The target is regulation of nuclear pre-mRNA domain-containing protein 2, or RPRD2, a tetrapod protein of which this sequence may be a single domain. Its site was a mostly helical surface that mixed hydrophobic, polar and charged side chains.

Target sequence: MAAGGGGGSSKASSSSASSAGALESSLDRKFQSVTNTMESIQGLSSWCIENKKHHSTIVYHWMKWLRRSAYPHRLNLFYLANDVIQNCKRKNAIIFRESFADVLPEAAALVKDPSVSKSVERIFKIWEDRNVYPEDMIVALREALSKCLFLS

The starting design was a 69-residue minibinder with no reliably modelled position on the target.

Starting sequence: MEEEEYLRELIEEAPRKIREIVKKKNYAGELAAEEEIDEFERRFREEGYEDYPEVAEELKELLESIRSQ

Structure prediction before any mutation:
């Protein structure tokens, strides 16, 4: 009666194969539904920071929704980005500043409509005054924001 | 140069203004309060900081108190 211990010990960890799809679905719901309230912005910002290992995917989907959204919602997304960028250093998630920096010049060009551009200018001024990004970055962001497609 | 009376009025008005902005609890209001704090720090440094050391310290402490809420 010799029972050999052979065999697969299985750690049937069953959920890893769909976690990218679940993350994407969660990001779609979150970025589509964010509003301009403190609760909405700060709640989603905290979630992003808690999931900092996915920073590239989070920023990629942020940019995806920015491109797809009307101007009022693009402003909500910029409020979200600002909350993450300003709080991420204190919360040990500074990588977000680098990940957002990769897309911010293109993103700024998407919010130059007068209905929202002054609110975005306020964000860039706060970043400048607080040394969130270097001066050459702030200059580039302001130039992207101020390019008018048509002047009257 | 700026008179001490003007700086005192600024200090008294700034906390009330910032508290009203923050009370609205929308995100635009939070950014407006942050900008007001930064503007008062800038004006303080440029116009009154070295001439009014007691007033300068009170404003700095107030701004830090508001930002930590």
């Amino acid at each position: 009666m010799a029972a050999g211990g052979g065999g697969g010990s299985s750690k049937a960890s069953s959920s890893s194969a769909s976690s990218a799809g679940a993350l994407e679905s969660s990001l779609d719901r979150k970025f589509q539904s964010v509003t301009n309230t403190m609760e909405s912005i700060q709640g989603l910002s905290s979630w992003c920071i808690e999931n900092k290992k996915h920073h590239s995917t989070i920023v990629y989907h942020w940019m995806k929704w920015l491109r797809r959204s009307a101007y009022p919602h693009r402003l909500n997304l910029f409020y979200l980005a600002n909350d993450v960028i300003q709080n991420c250093k204190r919360k040990n998630a500074i990588i977000f500043r680098e990940s957002f920096a990769d897309v911010l010049p293109e993103a700024a060009a998407l919010v130059k409509d007068p209905s929202v551009s002054k609110s975005v200018e306020r964000i860039f001024k706060i970043w400048e005054d607080r040394n969130v990004y270097p001066e050459d970055m702030i200059v580039a962001l302001r130039e992207a924001l101020s390019k008018c497609l048509f002047l009257s | 140069m700026e008179e001490e009376e003007y700086l005192r009025e600024l200090i008294e008005e700034a906390p009330r203004k910032i508290r009203e902005i923050v009370k609205k609890k929308n995100y635009a209001g939070e950014l407006a309060a942050e900008e007001e704090i930064d503007e008062f720090e800038r004006r303080f440094r440029e116009e009154g900081y070295e001439d009014y050391p007691e007033v300068a310290e009170e404003l700095k402490e107030l701004l830090e108190s508001i930002r930590s809420q």

Every structure and outcome here was computed, and none was measured in an assay.

## Variant 1

With Ala28 to Lys, Glu30 to Val, Leu31 to Ile and Ala32 to Gly, all in the binder's second helix, predicted recognition of the target was far better. A defined complex emerged, with Val30 against the target's Met38 and Ile31 against its Tyr79 and Arg122. Gly32 grazed that arginine, and Lys28 sat near it despite their shared charge. Trading an acid for valine plausibly suited the greasy methionine, though no substitution was isolated. This became the current lead.

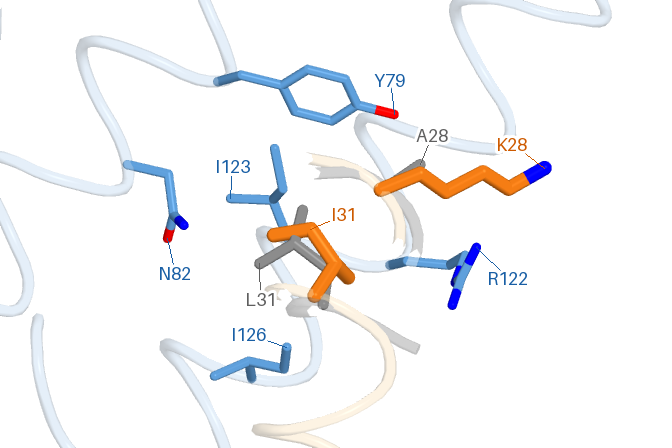
Leu31 to Ile and Ala28 to Lys near target Tyr79 and Arg122, with old side chains gray, new ones orange and target residues blue. Throughout, dashed lines are the polar contacts of just the one model drawn; the discussion ignores those that don't recur across predictions.

## Variant 2

When the binder underwent Asn26 to Ser, Tyr27 to Arg, Glu64 to Asp and Ile66 to Thr, the complex was predicted to form far less readily. No dependable binding position remained. Tyr27, in the second helix, had nestled against the target's Ile41 and Tyr79 and hydrogen-bonded to its Asn82 and Asp83, a double role arginine might struggle to fill. Third-helix Glu64 had paired with the target's Arg90, while loop residues 26 and 66 made only glancing contact.

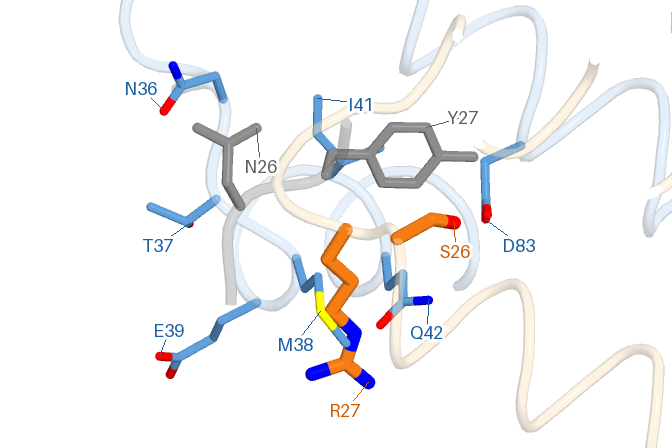
Tyr27 to Arg and Asn26 to Ser, overlaid on the earlier pose near target Asn36, Ile41 and Asp83.

## Variant 3

Glu34 to Asp with Arg67 to Met likely gave a far poorer binder. The model could no longer place it convincingly. Second-helix Glu34 had hydrogen-bonded to the target's Gln86, and Arg67, in the tail, had formed a salt bridge with its Asp83. Shorter reach or lost charge could have been responsible.

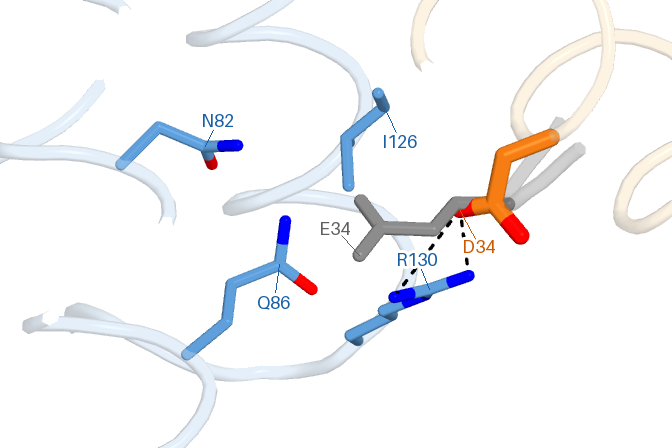
Glu34 to Asp beside target Gln86, Ile126 and Arg130.

## Variant 4

Next came Val22 to Glu, Lys25 to Arg, Ile37 to Ala and Arg67 to Val, and predicted binding was far weaker. The docking became uncertain. First-helix Val22 and the backbone of loop residue Lys25 had both met the target's Met38, whereas Ile37 had no steady partner. An acid probably suited that methionine poorly, and valine could not replace Arg67's salt bridge.

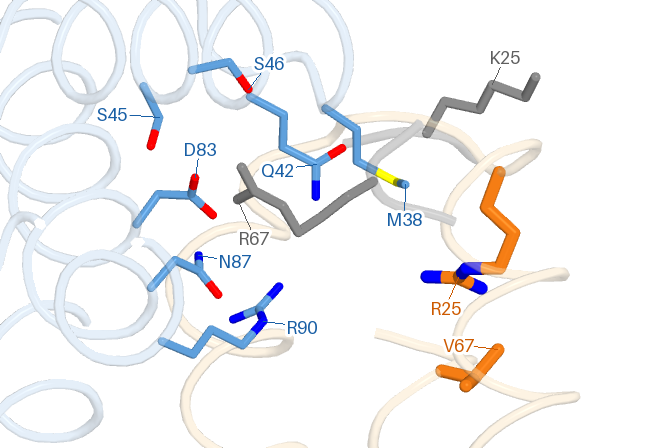
Arg67 to Val and Lys25 to Arg, overlaid on the earlier pose near target Met38, Gln42 and Asp83.

## Variant 5

Lys25 to Asn, Glu35 to Leu and Asp38 to Lys likely made the binder much looser. No clear complex was found. The two second-helix acids had formed salt bridges with the target's Arg122 and Arg130, respectively. Neutralizing one and reversing the other plausibly spoiled the charge match.

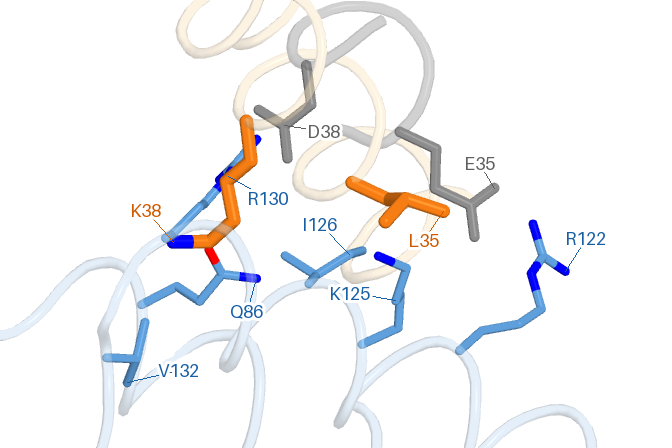
Glu35 to Leu and Asp38 to Lys, overlaid on the earlier pose near target Arg122 and Arg130.

## Variant 6

If I had to sum up the prediction for Asn26 to Thr with Glu34 to Met, it would be "much better." Thr26 skimmed the target just as asparagine had. Met34 gave up the hydrogen bond to the target's Gln86 but lay against its Gln86, Ile126 and Arg130. A flexible, nonpolar chain may have filled that space better, though the pair was not separated. Both were carried into the current lead.

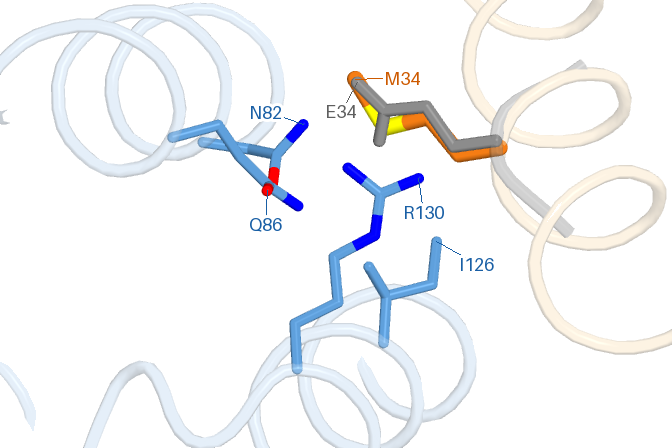
Glu34 to Met among target Gln86, Ile126 and Arg130.

## Variant 7

With Lys25 to Tyr, Asp38 to Ile and Glu64 to His, predicted recognition was far poorer. The binder had no trustworthy placement. Asp38 had paired with the target's Arg130, and Glu64 with its Arg90 and Lys91. Isoleucine's inability to complement an arginine's charge was one possible cause.

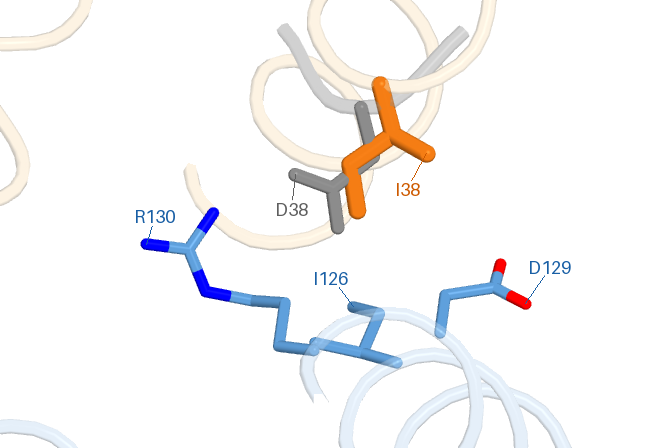
Asp38 to Ile near target Asp129 and Arg130.

## Variant 8

After Glu47 to Leu, Asp51 to Gly and Glu64 to Arg, the complex was expected to form more readily. Positions 47, in the second helix, and 51, in the following loop, had no lasting target contact. Arg64 rested against the target's Arg90, exchanging salt bridges for a like-charged neighbor. The binder's Arg67 also lost its bridge to the target's Asp83, and its Tyr27 lost touch with the target's Gln42. The contacts did not explain the gain, but this became the current lead.

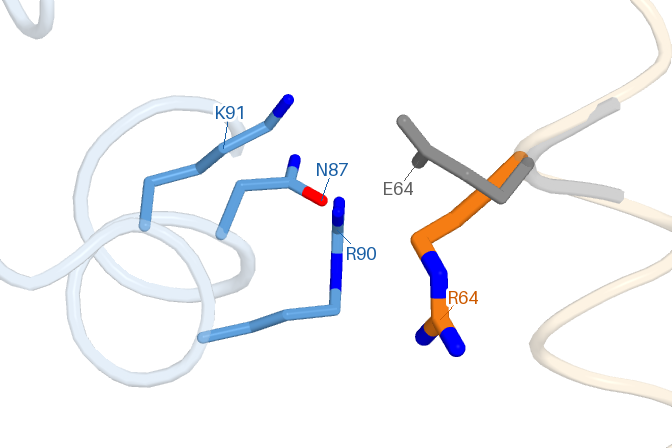
Glu64 to Arg beside target Arg90 and Lys91.

## Variant 9

Tyr27 to Leu, Ile37 to Asp and Arg67 to Glu likely produced a far poorer binder. Its position was unresolved. Leucine lacked the ring and hydroxyl with which Tyr27 had engaged the target's Tyr79, Asn82 and Asp83. The new acids replaced residues that had brushed the target's Arg130 and leaned on its Gln42, so blame could be shared.

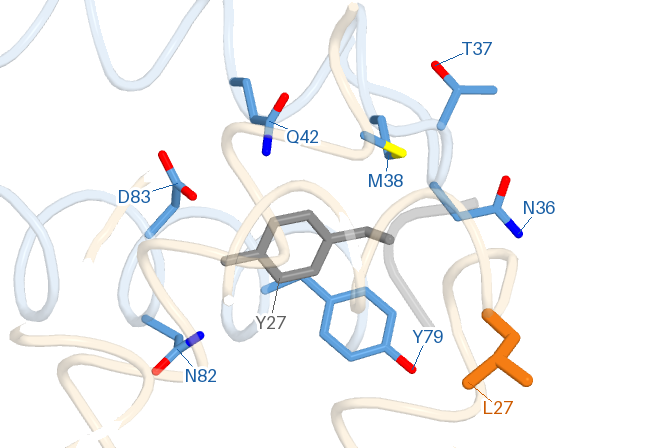
Tyr27 to Leu, overlaid on the earlier pose near target Tyr79, Asn82 and Asp83.

## Variant 10

For Val22 to Thr, Lys25 to Ser, Tyr27 to Trp and Glu35 to His, computed binding was far weaker. No arrangement was convincing. Tryptophan kept aromatic character but was bulkier and had no hydroxyl, which may have upset the fit. Glu35's salt bridge to the target's Arg122 was also given up.

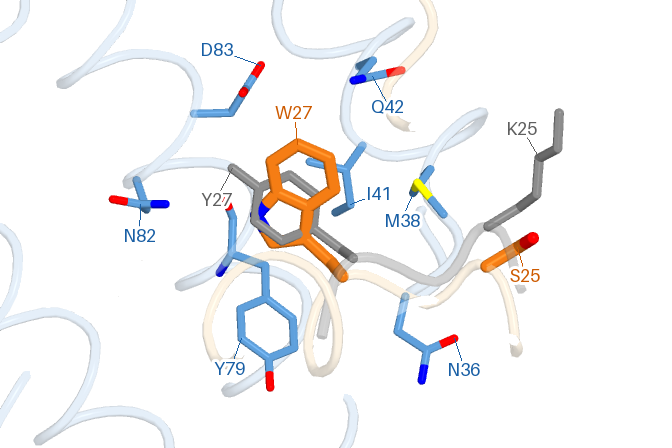
Tyr27 to Trp and Lys25 to Ser near target Met38, Tyr79 and Asp83.

## Variant 11

Ile31 to Leu, Ile37 to Trp and Ser68 to Arg likely loosened binding greatly. A defined complex survived, with Leu31 still on the target's Tyr79 but meeting its Ile123 and Ile126 instead of Arg122. Trp37 found no steady partner, and tail position 68 left the target's Glu39. The binder's Met34 lost a backbone hydrogen bond to the target's Arg130, and its Arg64 lost contact with the target's Arg90, suggesting a shifted fit.

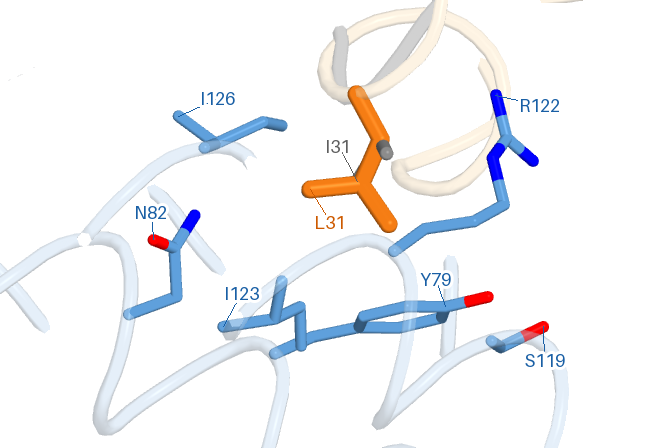
Ile31 to Leu among target Tyr79, Ile123 and Ile126.

## Variant 12

The forecast for Ile31 to Phe, Glu35 to Lys, Asp38 to Phe and Arg64 to Gln was, in brief, much worse. The modelled complex lost definition. Both acids facing the target's Arg122 and Arg130 were gone, and a ring at 31 may have crowded its Tyr79.

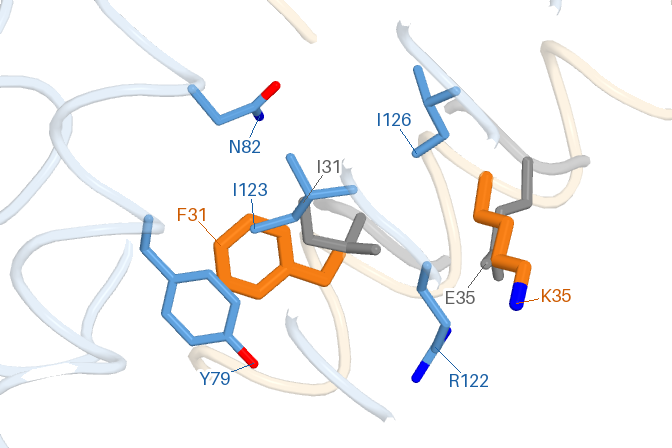
Ile31 to Phe and Glu35 to Lys, overlaid on the earlier pose near target Tyr79 and Arg122.

## Variant 13

With Val30 to Asp and Ile31 to Glu, modelled recognition was far poorer. No reliable docking remained. These residues had covered the target's Met38 and Tyr79, and burying charges there was probably costly.

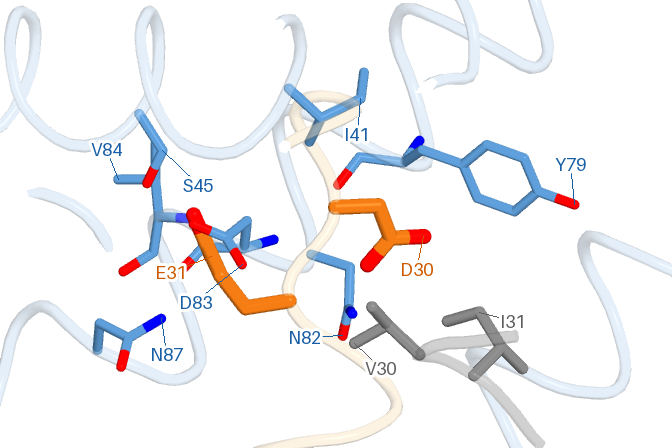
Ile31 to Glu and Val30 to Asp, overlaid on the earlier pose near target Ile41, Tyr79 and Asp83.

## Variant 14

Given Lys25 to Arg, Lys28 to Ala, Gly29 to Ala and Ser65 to Glu, the complex was predicted to form about as readily. Arg25 kept the backbone hydrogen bond to the target's Met38 and added packing. Ala28 removed a like charge near the target's Arg122, while helical positions 29 and 65 stayed out of contact. Neither lysine appeared essential, and the current lead stood.

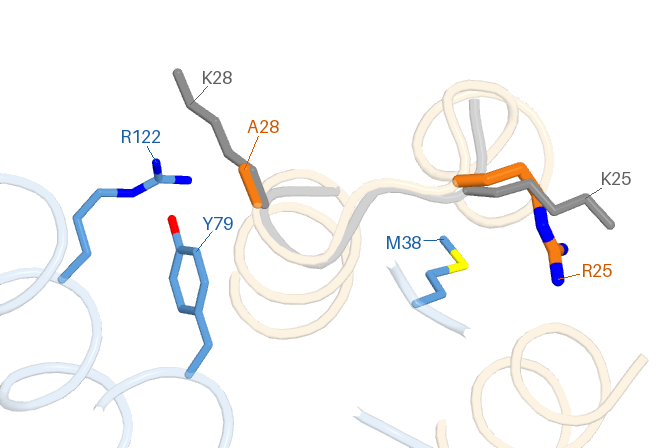
Lys25 to Arg and Lys28 to Ala near target Met38, Tyr79 and Arg122.

## Variant 15

Arg42 to Lys with Val55 to Ala was likely on par with the current lead. Neither position, in the second and third helices, steadily touched the target. The binder's Arg67 regained its salt bridge to the target's Asp83, and both it and Tyr27 gained contact with the target's Gln42, without evident benefit. The pair was not kept.

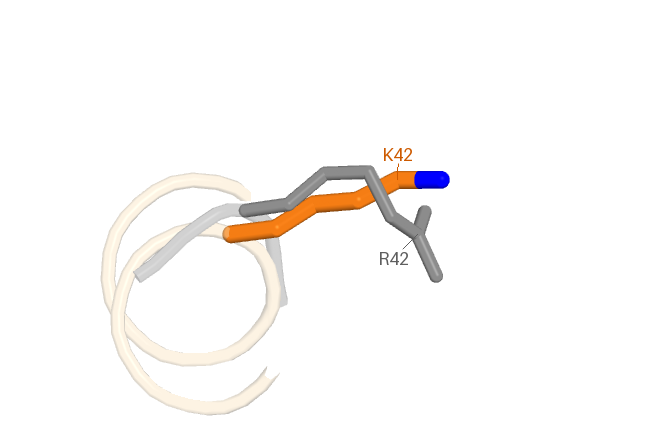
Arg42 to Lys, with no target residue close enough to draw.

## Variant 16

For Lys25 to Arg, Val30 to His, Glu35 to Met and Arg67 to Gln, predicted binding was weaker. Arg25 gained a salt bridge with the target's Glu39, and His30 and Gln67 lay against its Met38. Met35 packed against the target's Arg122 and Ile126 but could not pair with the arginine's charge, a loss that may have outweighed the gains.

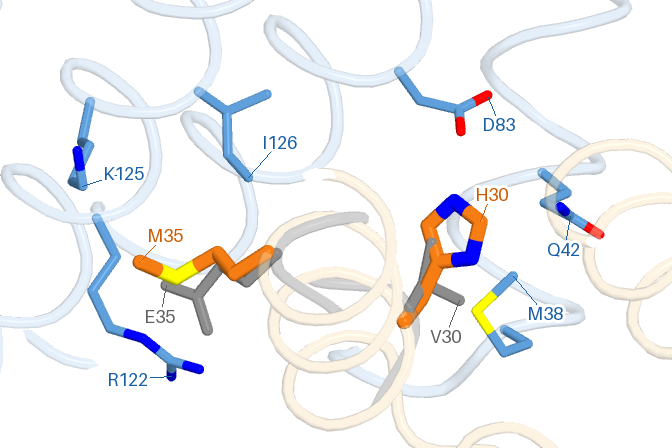
Glu35 to Met and Val30 to His near target Met38, Arg122 and Ile126.

## Variant 17

Arg42 to Lys, Arg45 to Lys and Leu62 to Phe likely made a much looser binder. None had a steady target contact before or after, so the interface offered no explanation. Lys42 had been tolerated earlier, hinting at second-helix Lys45 or third-helix Phe62, perhaps through the binder's own fold.

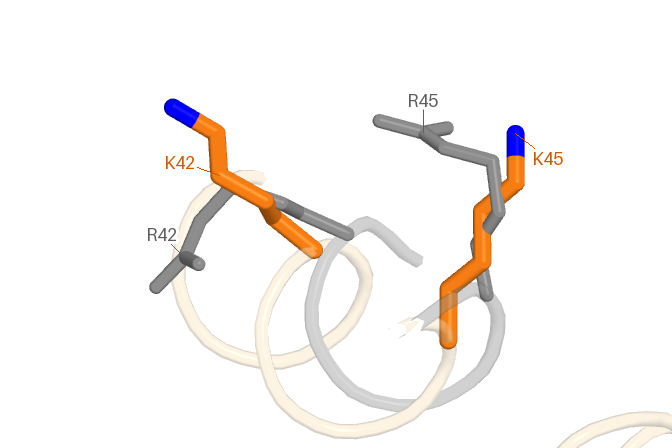
Arg42 to Lys and Arg45 to Lys, with no target residue close enough to draw.

## Variant 18

I would sum up the prediction for Tyr27 to His with Met34 to Phe as much worse. The binder's placement became unreliable. Histidine may have been too short to reach the target's Asn82 and Asp83, and phenylalanine too rigid for the space beside its Ile126 and Arg130.

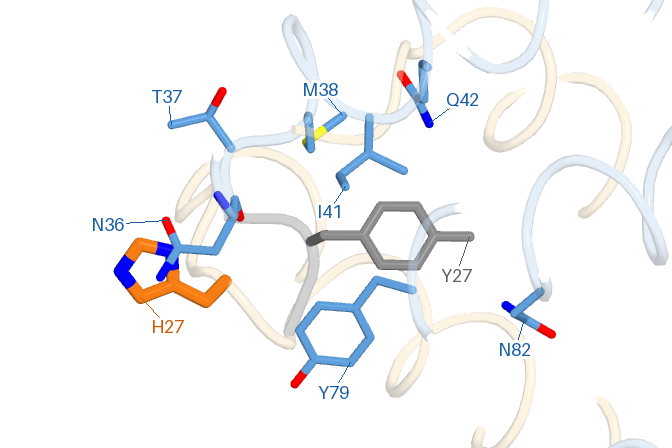
Tyr27 to His, overlaid on the earlier pose near target Ile41, Tyr79 and Asn82.

## Variant 19

With Lys25 to His, Arg64 to Ser and Arg67 to Ile, predicted recognition was poorer. His25 kept its backbone bond and added a hydrogen bond to the target's Glu39. Ile67 traded packing on the target's Gln42 for a backbone hydrogen bond. Ser64 no longer reached the target's Arg90, so lost packing may have mattered.

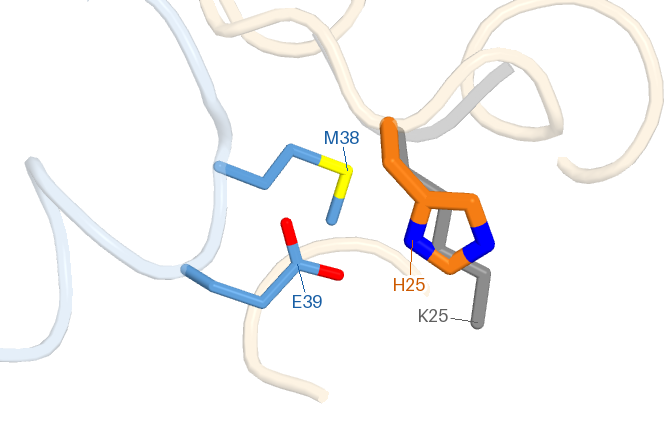
Lys25 to His beside target Met38 and Glu39.

## What the predictions favor

The best design was variant 8, which also carried the substitutions of variants 1 and 6. Its interface was modelled with confidence, and its predicted binding far surpassed the start's.

Final sequence: MEEEEYLRELIEEAPRKIREIVKKKTYKGVIGAMEEIDEFERRFRELGYEGYPEVAEELKELLRSIRSQ

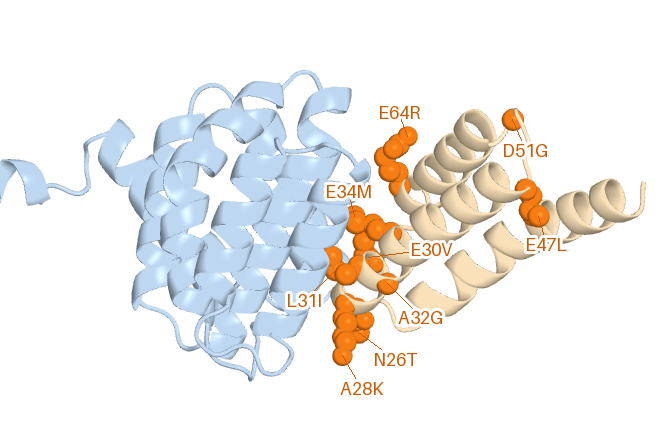
The final complex, with the target pale blue, the binder pale orange and side chains changed from the start as orange spheres.

Because substitutions always came in groups, the lessons are inferences. The predictions favored an interface built on the binder's second helix. Tyr27 supplied a ring against the target's Ile41 and Tyr79 and hydrogen bonds to its Asn82 and Asp83, and every variant replacing it fared far worse. Val30 and Ile31 offered compact hydrophobic groups to the target's Met38 and Tyr79, and Met34 a flexible one to its Gln86, Ile126 and Arg130. Acids at binder positions 35 and 38 complemented the target's Arg122 and Arg130.

At the edges, binder position 25 bonded through its backbone and accepted lysine or arginine. The best design had arginines at 64 and 67, against the target's Arg90 and Gln42, though salt bridges from those positions proved dispensable.

The predictions argued against acids at binder positions 30 and 31, bulky rings at 31 and 34, removing the acids at 35 and 38, and assuming that residues away from the interface are free to change.